# Mutations at the interface between a minibinder and a Pseudomonas tail fiber assembly protein

A tryptophan in a loop, flanked by an arginine and a serine, marks the binding site on this tail fiber assembly protein from Pseudomonas. The site also takes in a neighbouring strand, a proline-rich segment and parts of helices. The binder is an 88-residue minibinder. All structures and effects on binding described here come from computation, not from experiment.

Target sequence: MTRYYILFNSDRVLEGRYSDDRWSVIPEGAVEVEYAFWYQTMQENDGQWQLNADGTITKHPFPPPPPPTPDELFATNQAMQASLIARASQAMAPILVSLQLGDATDEETVNARSWQAYYRELKLVDITVPMPAWPEPPAAI

Starting binder sequence: SPEELALLRRLVGRTGVRVVSGQSKEGSPIMQINIRYPPPNSYRVIDVDLSALSPEEAAELKRLVKAVKKSPEALARFIELSEEIERR

This is the structural model for those sequences.
């Protein structure tokens, strides 16, 4: 007969599930449970399962995530700036070809100037602040 | 997308990943991977019998498990691979 176990970490939160038909060694401290409950904890992942002081196991809402660190925010802002610059470059590329060939329309020339101004604004954005002031891109042609 | 990369970078720093290695009763290597994704706040506990994977898949999984806390690309690939393994 297969025996089923749940392991809890030092915060009493479910860390793992084991069965002795699959695992040769069950971790020390794992709590034996009924199959139906073991399976329930596998199916219900919308909260964290915790071992209470009285030996019962209950599902609790996840705690809210911690706020991002300054390093995480900076990396996010840096990636956003790089992406917007890349999109601006992609938007300008066909217009620059027309300009180089000498067949750019006046509208294309004005549009290219708008994208270049946006590109310059993007490079000046202060990405060291948590919520940078991103400029709006030009209207698409 | 840059929004997707920004989200993955936040998840990388906040993803709870623990790995327990062991053996099946037949002696096959098993990894149990416990993953917590703070947004949307879900747990996954995945048992992987490494002998049931191709050598290429097993090597990739081991690499990704080490990289998920440091690389948004690794986390994204890990999610794809783990979902593929679960579908089996």
């Amino acid at each position: 007969m297969t025996r089923y176990y749940i392991l809890f970490n030092s915060d009493r939160v479910l860390e793992g599930r084991y069965s002795d038909d699959r695992w040769s060694v069950i971790p020390e401290g794992a709590v034996e449970v009924e199959y139906a409950f073991w399976y329930q904890t596998m199916q219900e992942n919308d909260g964290q399962w915790q071992l209470n002081a009285d030996g019962t196991i209950t599902k609790h809402p996840f705690p809210p995530p911690p706020p991002p660190t300054p390093d995480e925010l900076f990396a996010t802002n840096q990636a956003m700036q790089a992406s917007l610059i890349a999109r601006a470059s992609q938007a300008m590329a066909p217009i620059l070809v027309s300009l180089q060939l000498g067949d750019a329309t006046d509208e294309e020339t004005v549009n290219a100037r708008s994208w270049q101004a946006y590109y310059r604004e993007l490079k000046l954005v202060d990405i060291t602040v948590p919520m940078p002031a991103w400029p709006e891109p030009p209207a698409a042609i | 997308s840059p929004e997707e990369l920004a989200l993955l970078r936040r998840l990388v720093g906040r993803t709870g990943v623990r790995v327990v290695s062991g053996q099946s009763k037949e002696g096959s290597p098993i990894m149990q991977i416990n993953i917590r994704y703070p947004p949307p706040n879900s747990y996954r506990v995945i048992d992987v019998d490494l002998s049931a994977l191709s050598p290429e898949e097993a090597a990739e999984l081991k690499r990704l498990v080490k990289a998920v806390k440091k690389s948004p690309e690794a986390l994204a690939r890990f999610i794809e691979l783990s979902e593929e393994i679960e579908r089996r």

In the starting model, binder residues I30, Q32 and D47 gather around target W23, and D47 forms a salt bridge with target R22. Binder Q23 and K25 make main-chain hydrogen bonds with the same loop. Further along, binder R36 and Y43 rest against target F62, while binder R14 pairs with target E72.

Each mutant is made from, and compared with, the current lead, meaning the best design up to that point. Mutations always refer to the binder, and target residues are identified as such.

## 1. Q23->N

When Q23->N is introduced, the predicted complex is about as tight as before. This strand 1 residue hydrogen-bonds to target S24 through its backbone, and those bonds survive shortening of the side chain by one methylene. The starting design remains the current lead.

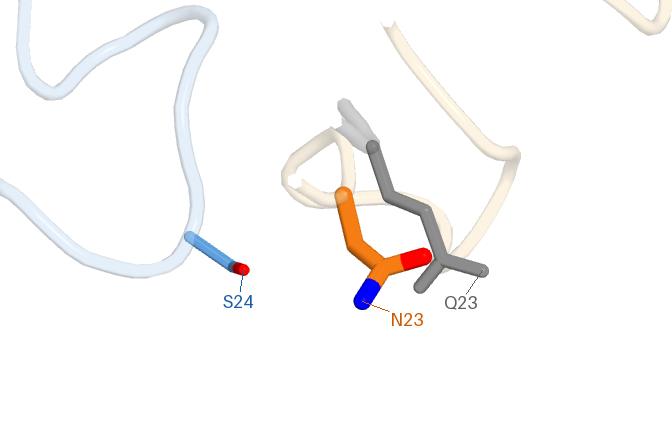
Q23->N beside target S24, with the old side chain in gray, the new one in orange and the target in blue. Here and below, any dashes link polar atoms that lie close in one sampled model; the text goes by what most predictions agree on, which may be fewer bonds.

## 2. N34->D

Predicted affinity for N34->D shows no real departure from the current lead. In strand 2, N34 hydrogen-bonds to the backbone of target E15, whereas aspartate, which lacks the amide donor, finds no stable partner. Several other contacts rearrange, and the bond appears dispensable. The mutation is not kept.

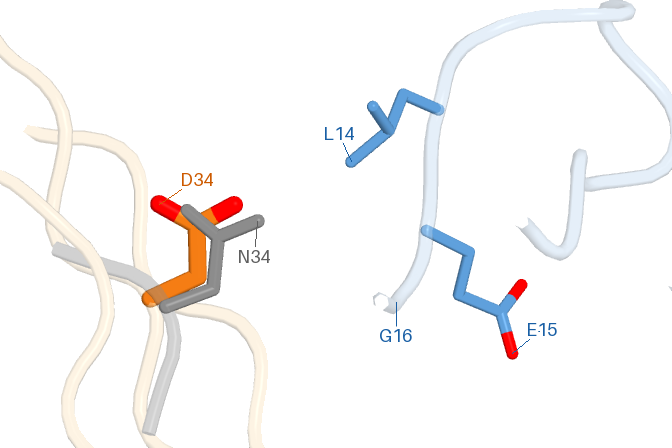
N34->D with target L14, E15 and G16.

## 3. R10->H

What R10->H produces in the model is essentially unaltered binding. The helix 1 arginine only grazes target T76, and histidine settles against target P68 instead. The new contact brings no evident advantage, and the current lead stands.

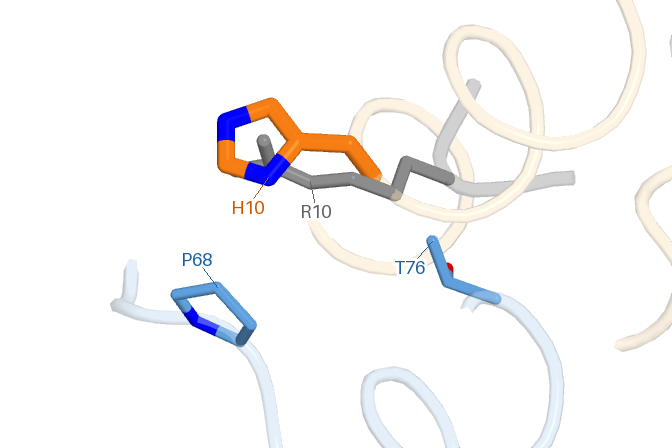
R10->H with target P68 and T76.

## 4. S42->G

Introducing S42->G is expected to leave binding intact. In strand 3, serine lies at the fringe of target N45 and F62. Glycine keeps only the marginal contact with the latter, while the backbone of binder V45 gains a hydrogen bond to target R17. The serine side chain seems to contribute little here, and the mutant is set aside.

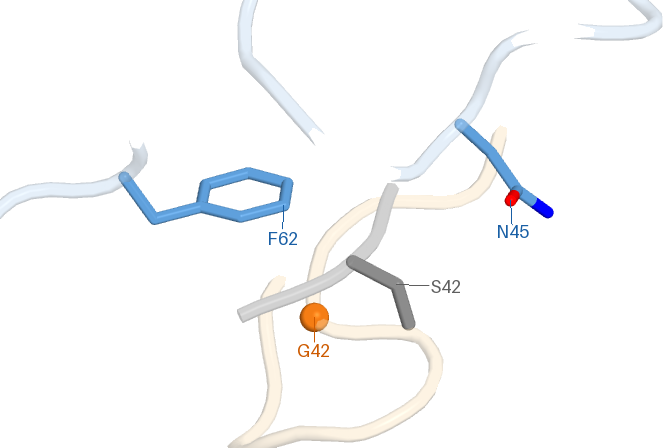
S42->G with target N45 and F62.

## 5. G22->A and V45->A

The mutant combining G22->A and V45->A is predicted to bind less strongly than the current lead. Beforehand, G22 in strand 1 skims target W23, and V45 in strand 3 lies against target R17. The mutant cannot be placed reliably on the target. An added methyl at position 22 or lost packing at position 45 could be responsible, but the two are not separated. Neither is retained.

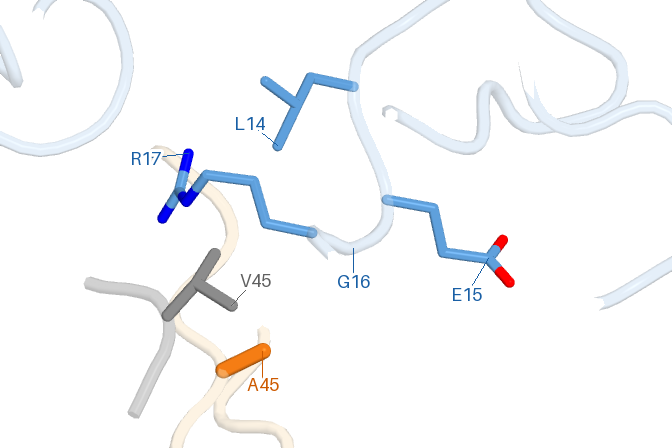
V45->A with target L14, E15, G16 and R17.

## 6. P2->L

With P2->L in place, the modelled complex is about as stable as the current lead. Near the start of helix 1, proline contacts target S83, while leucine leans on target M80. Binder P38 also picks up target P65. The exchange appears roughly even, and proline stays.

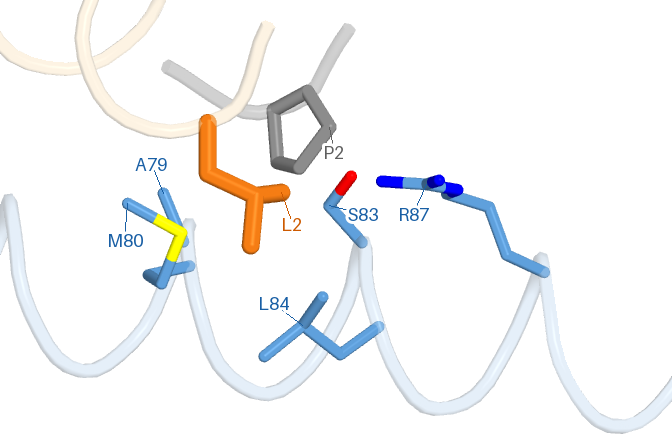
P2->L with target A79, M80, S83, L84 and R87.

## 7. V20->R and P39->R

Computed affinity for V20->R together with P39->R improves over the current lead. In strand 1, valine scarcely reaches target Y18 and W23. The longer, positively charged R20 forms a salt bridge with target E15 and a hydrogen bond with target Y18, and binder V45 gains packing against target G16.

Loop position 39 has no persistent target contact as either proline or arginine. The contacts therefore point to R20, although this mutant alone cannot assign the credit. Both mutations pass into the new lead.

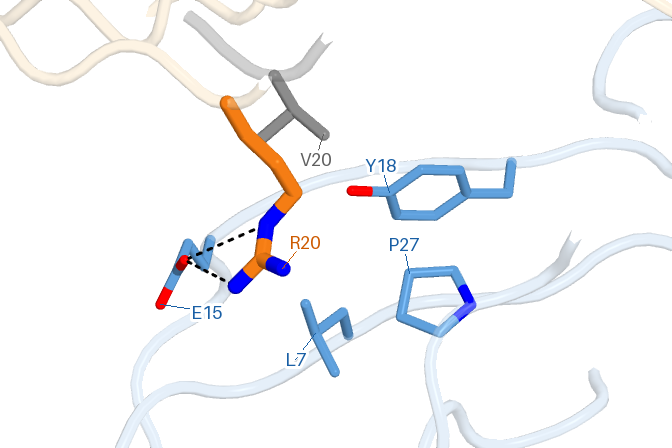
V20->R with target L7, E15, Y18 and P27.

## 8. I30->L

What I30->L yields is tighter predicted binding. Isoleucine in strand 2 contacts target W23, while leucine, branching one carbon further from the backbone, touches both target R22 and W23. Elsewhere, binder Y43 gains hydrogen bonds with target T41 and N45 and packs against the latter. The salt bridge from binder E3 to target R87 is lost, as is the contact of binder V45 with target G16.

The benefit may thus reflect how the whole sheet sits as much as local packing. This mutant becomes the current lead.

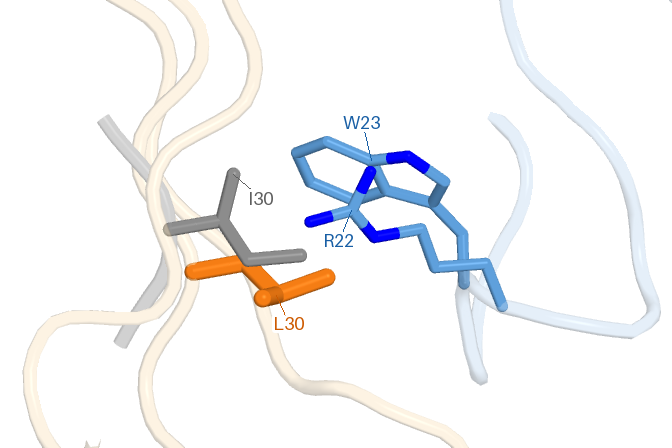
I30->L with target R22 and W23.

## 9. L30->P

Introducing L30->P is predicted to lower binding sharply. Leucine lies against target R22 and W23, but the proline mutant has no dependable bound arrangement. Proline lacks a backbone NH and restricts the main chain, so it probably distorts strand 2. Leucine is retained.

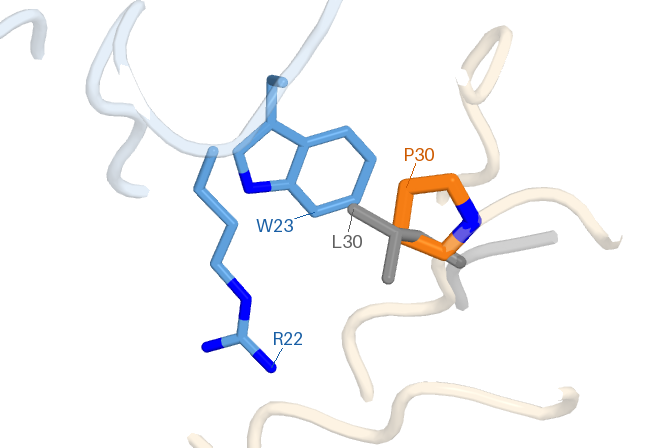
L30->P with target R22 and W23, the mutant superimposed on the earlier design's pose.

## 10. D47->N

Assessed against the target, the D47->N mutant is computed to bind far less strongly than the current lead. The strand 3 aspartate makes a salt bridge with target R22, and both hydrogen-bonds to and packs against target W23. Asparagine merely brushes target R17 and W23, and several other contacts shift. Because the two side chains are nearly the same size, the loss most likely traces to the charged carboxylate. D47 stays.

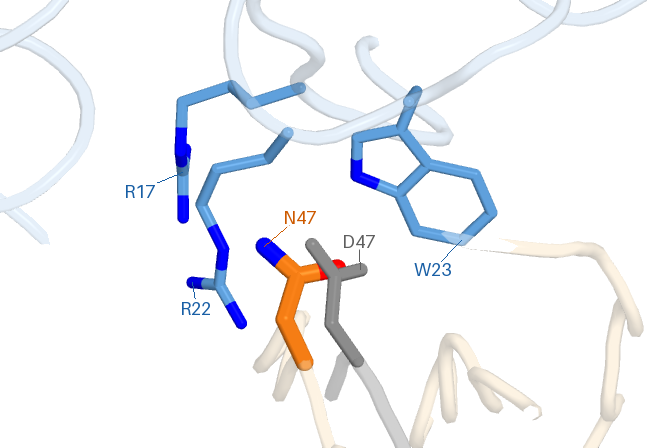
D47->N with target R17, R22 and W23.

## 11. R20->V

When R20->V is introduced, the predicted complex is much weaker. Arginine pairs with target E15, hydrogen-bonds to target Y18 and lies along target L7 and P27. Valine offers only glancing contact with target Y18 and W23, and the salt bridge between binder D47 and target R22 also disappears. Since R39 is still present, this reversion isolates position 20 and supports a major role for its arginine, which is kept.

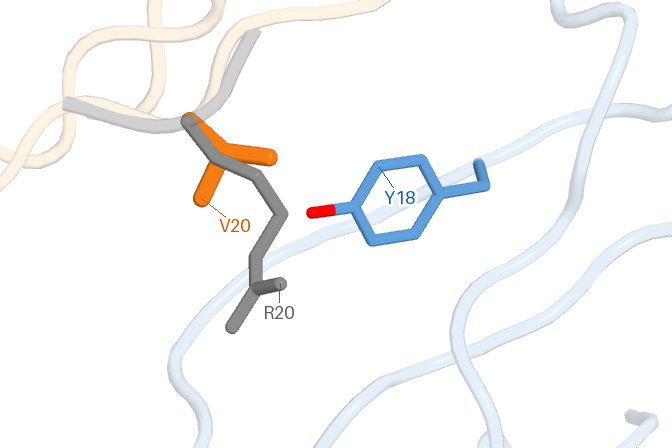
R20->V with target Y18, the old binder superimposed on the new pose.

## 12. L30->Y

Modelled affinity for L30->Y is about level with the current lead. Tyrosine maintains packing with target W23 but gives up target R22, while binder P2 and E3 regain contacts with target S83 and R87, respectively. Position 30 apparently has room for an aromatic ring, and its contact with target R22 seems either dispensable or replaceable. The current lead keeps leucine.

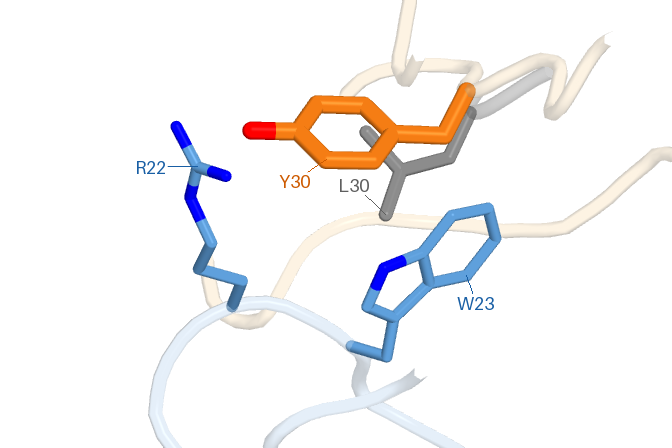
L30->Y with target R22 and W23.

## 13. Q23->N

What Q23->N produces on the current lead is tighter computed binding. Both residues make the same backbone hydrogen bonds to target S24, so the contacts do not explain the gain. The mutation is neutral in the starting design, which suggests that its effect may depend on the surrounding sequence. N23 is carried forward.

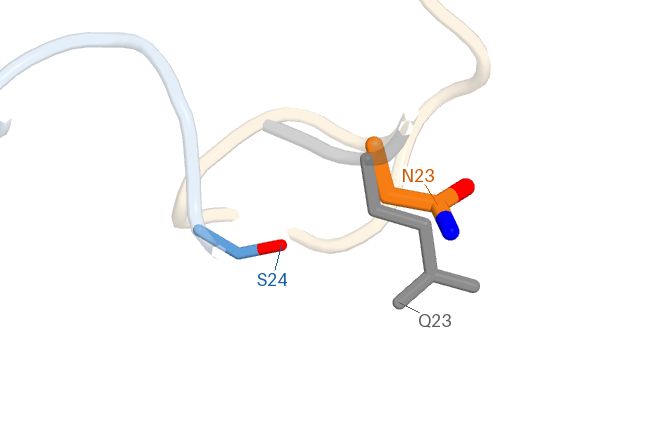
Q23->N with target S24.

## 14. M31->V

Introducing M31->V leaves predicted binding much as it is. Both methionine and valine at this strand 2 position make only slight contact with target W23. Binder Q32 and V45 gain packing against target G16 without evident benefit, and the mutation is not adopted.

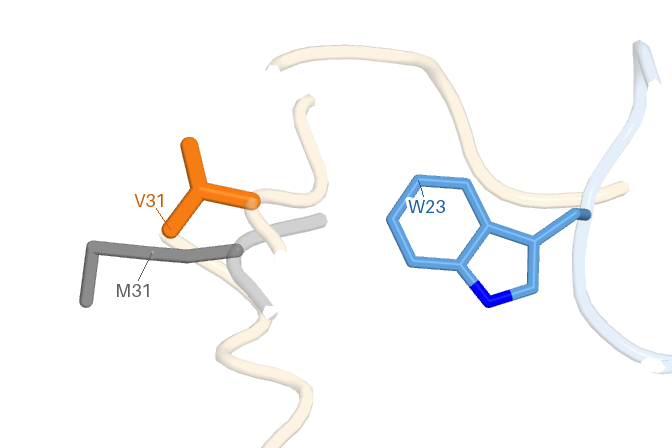
M31->V with target W23.

## 15. R20->I and K25->M

The mutant carrying R20->I and K25->M is expected to bind less strongly than the current lead. Isoleucine loses the links that arginine makes to target L7, E15 and Y18. In the binder loop, K25 lies against target D21, R22 and W23 and shares a main-chain hydrogen bond with target R22. Methionine lacks that bond and contacts target W23, V25 and P27.

The decline agrees with the R20->V result, though the share due to K25->M is unknown. Both mutations are dropped.

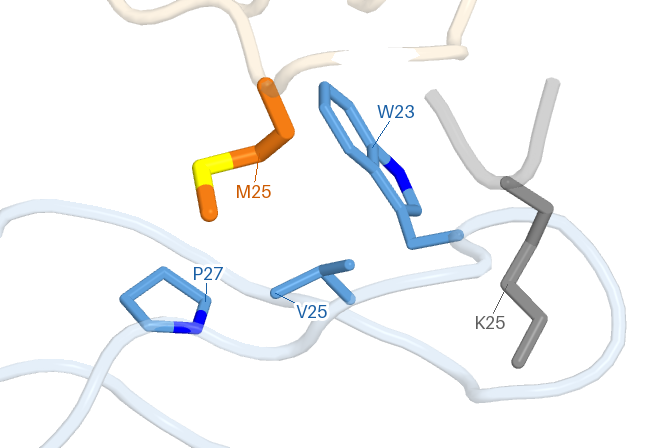
K25->M with target W23, V25 and P27, the old binder superimposed on the new pose.

## 16. R10->A

When R10->A is introduced, the modelled complex is scarcely different in strength. Arginine sits at the edge of target E72 and T76, and alanine remains just within reach of the former. Together with R10->H, this suggests a peripheral position. The current lead is unchanged.

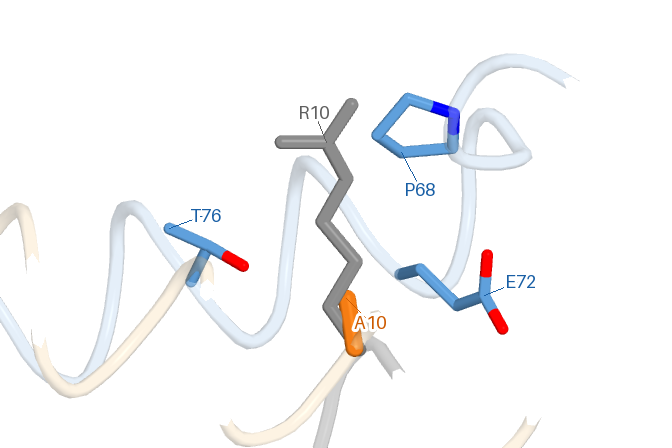
R10->A with target P68, E72 and T76.

## 17. E3->M and S24->L

Predicted affinity for E3->M with S24->L declines from the current lead. In helix 1, methionine turns a faint contact with target M80 into packing. In strand 1, leucine presses against target W23, whereas serine only grazes target R22 and S24.

The binder shifts, however. Despite some new contacts, binder R20 loses target L7, binder L30 loses target R22, and binder Q32 loses its hydrogen bond to target Y18. The added hydrophobic packing may come at the expense of the established fit. Neither mutation can be blamed individually, and neither is kept.

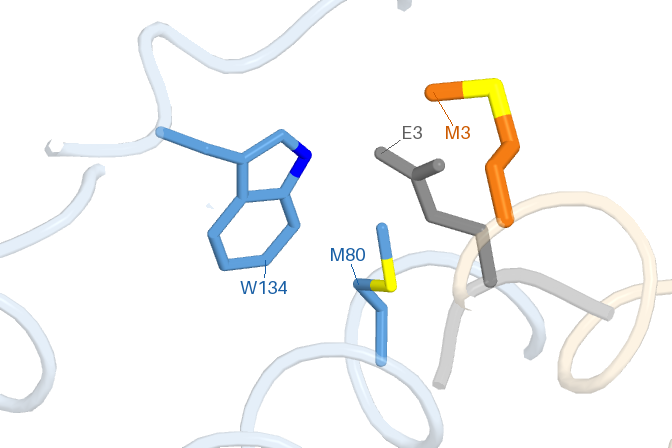
E3->M with target M80 and W134, the old binder superimposed on the new pose.

## 18. S42->H

What S42->H gives is weaker predicted binding. In the current lead, serine fits against target N45, but histidine makes only a marginal contact with target F62. The adjacent binder Y43 loses its hydrogen bond to target R17 and its packing with target W49. Given that glycine is tolerated in the starting design, the bulk of the ring is a plausible cause. Serine stays.

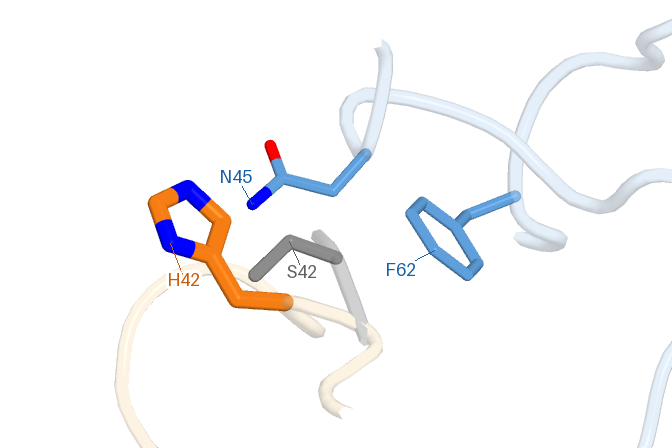
S42->H with target N45 and F62.

## The final design and the preferences of the target

The best design overall is mutant 13, which carries V20->R, Q23->N, I30->L and P39->R. It is predicted to bind far better than the starting design, and its interface is modelled with confidence.

Final binder sequence: SPEELALLRRLVGRTGVRVRSGNSKEGSPLMQINIRYPRPNSYRVIDVDLSALSPEEAAELKRLVKAVKKSPEALARFIELSEEIERR

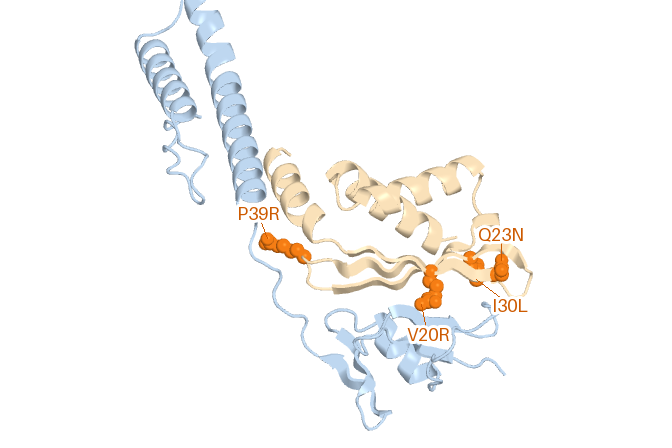
The final complex, with the target in pale blue, the binder in pale orange and the side chains that differ from the start as orange spheres.

The predictions favor a binder that complements the charges around target W23 and Y18. The clearest preferences are an arginine at binder position 20, reaching target E15 and Y18, and an aspartate at position 47, engaging target R22 and W23. Position 30 suits a side chain that can cover the tryptophan, with leucine preferred to isoleucine and tyrosine about as good as leucine. Binder N23 and K25 hold the same loop through main-chain hydrogen bonds, although the preference for asparagine is unexplained.

Binder Y43 forms a second cluster with target L14, R17, T41, N45, W49 and F62, and a small neighbour at position 42 appears to suit it. Binder R14, Q32, R36 and V45 also contact the target, but like Y43 they are not tested alone. Positions 2, 10, 31 and 34 tolerate the substitutions tried, and R39 has no demonstrated role.

The predictions disfavor neutralizing D47, replacing R20 with a short hydrophobic residue, placing proline at position 30 and putting a bulky ring at position 42. They also disfavor the paired alanines at positions 22 and 45, and added hydrophobic contacts that come with a shift away from the established fit.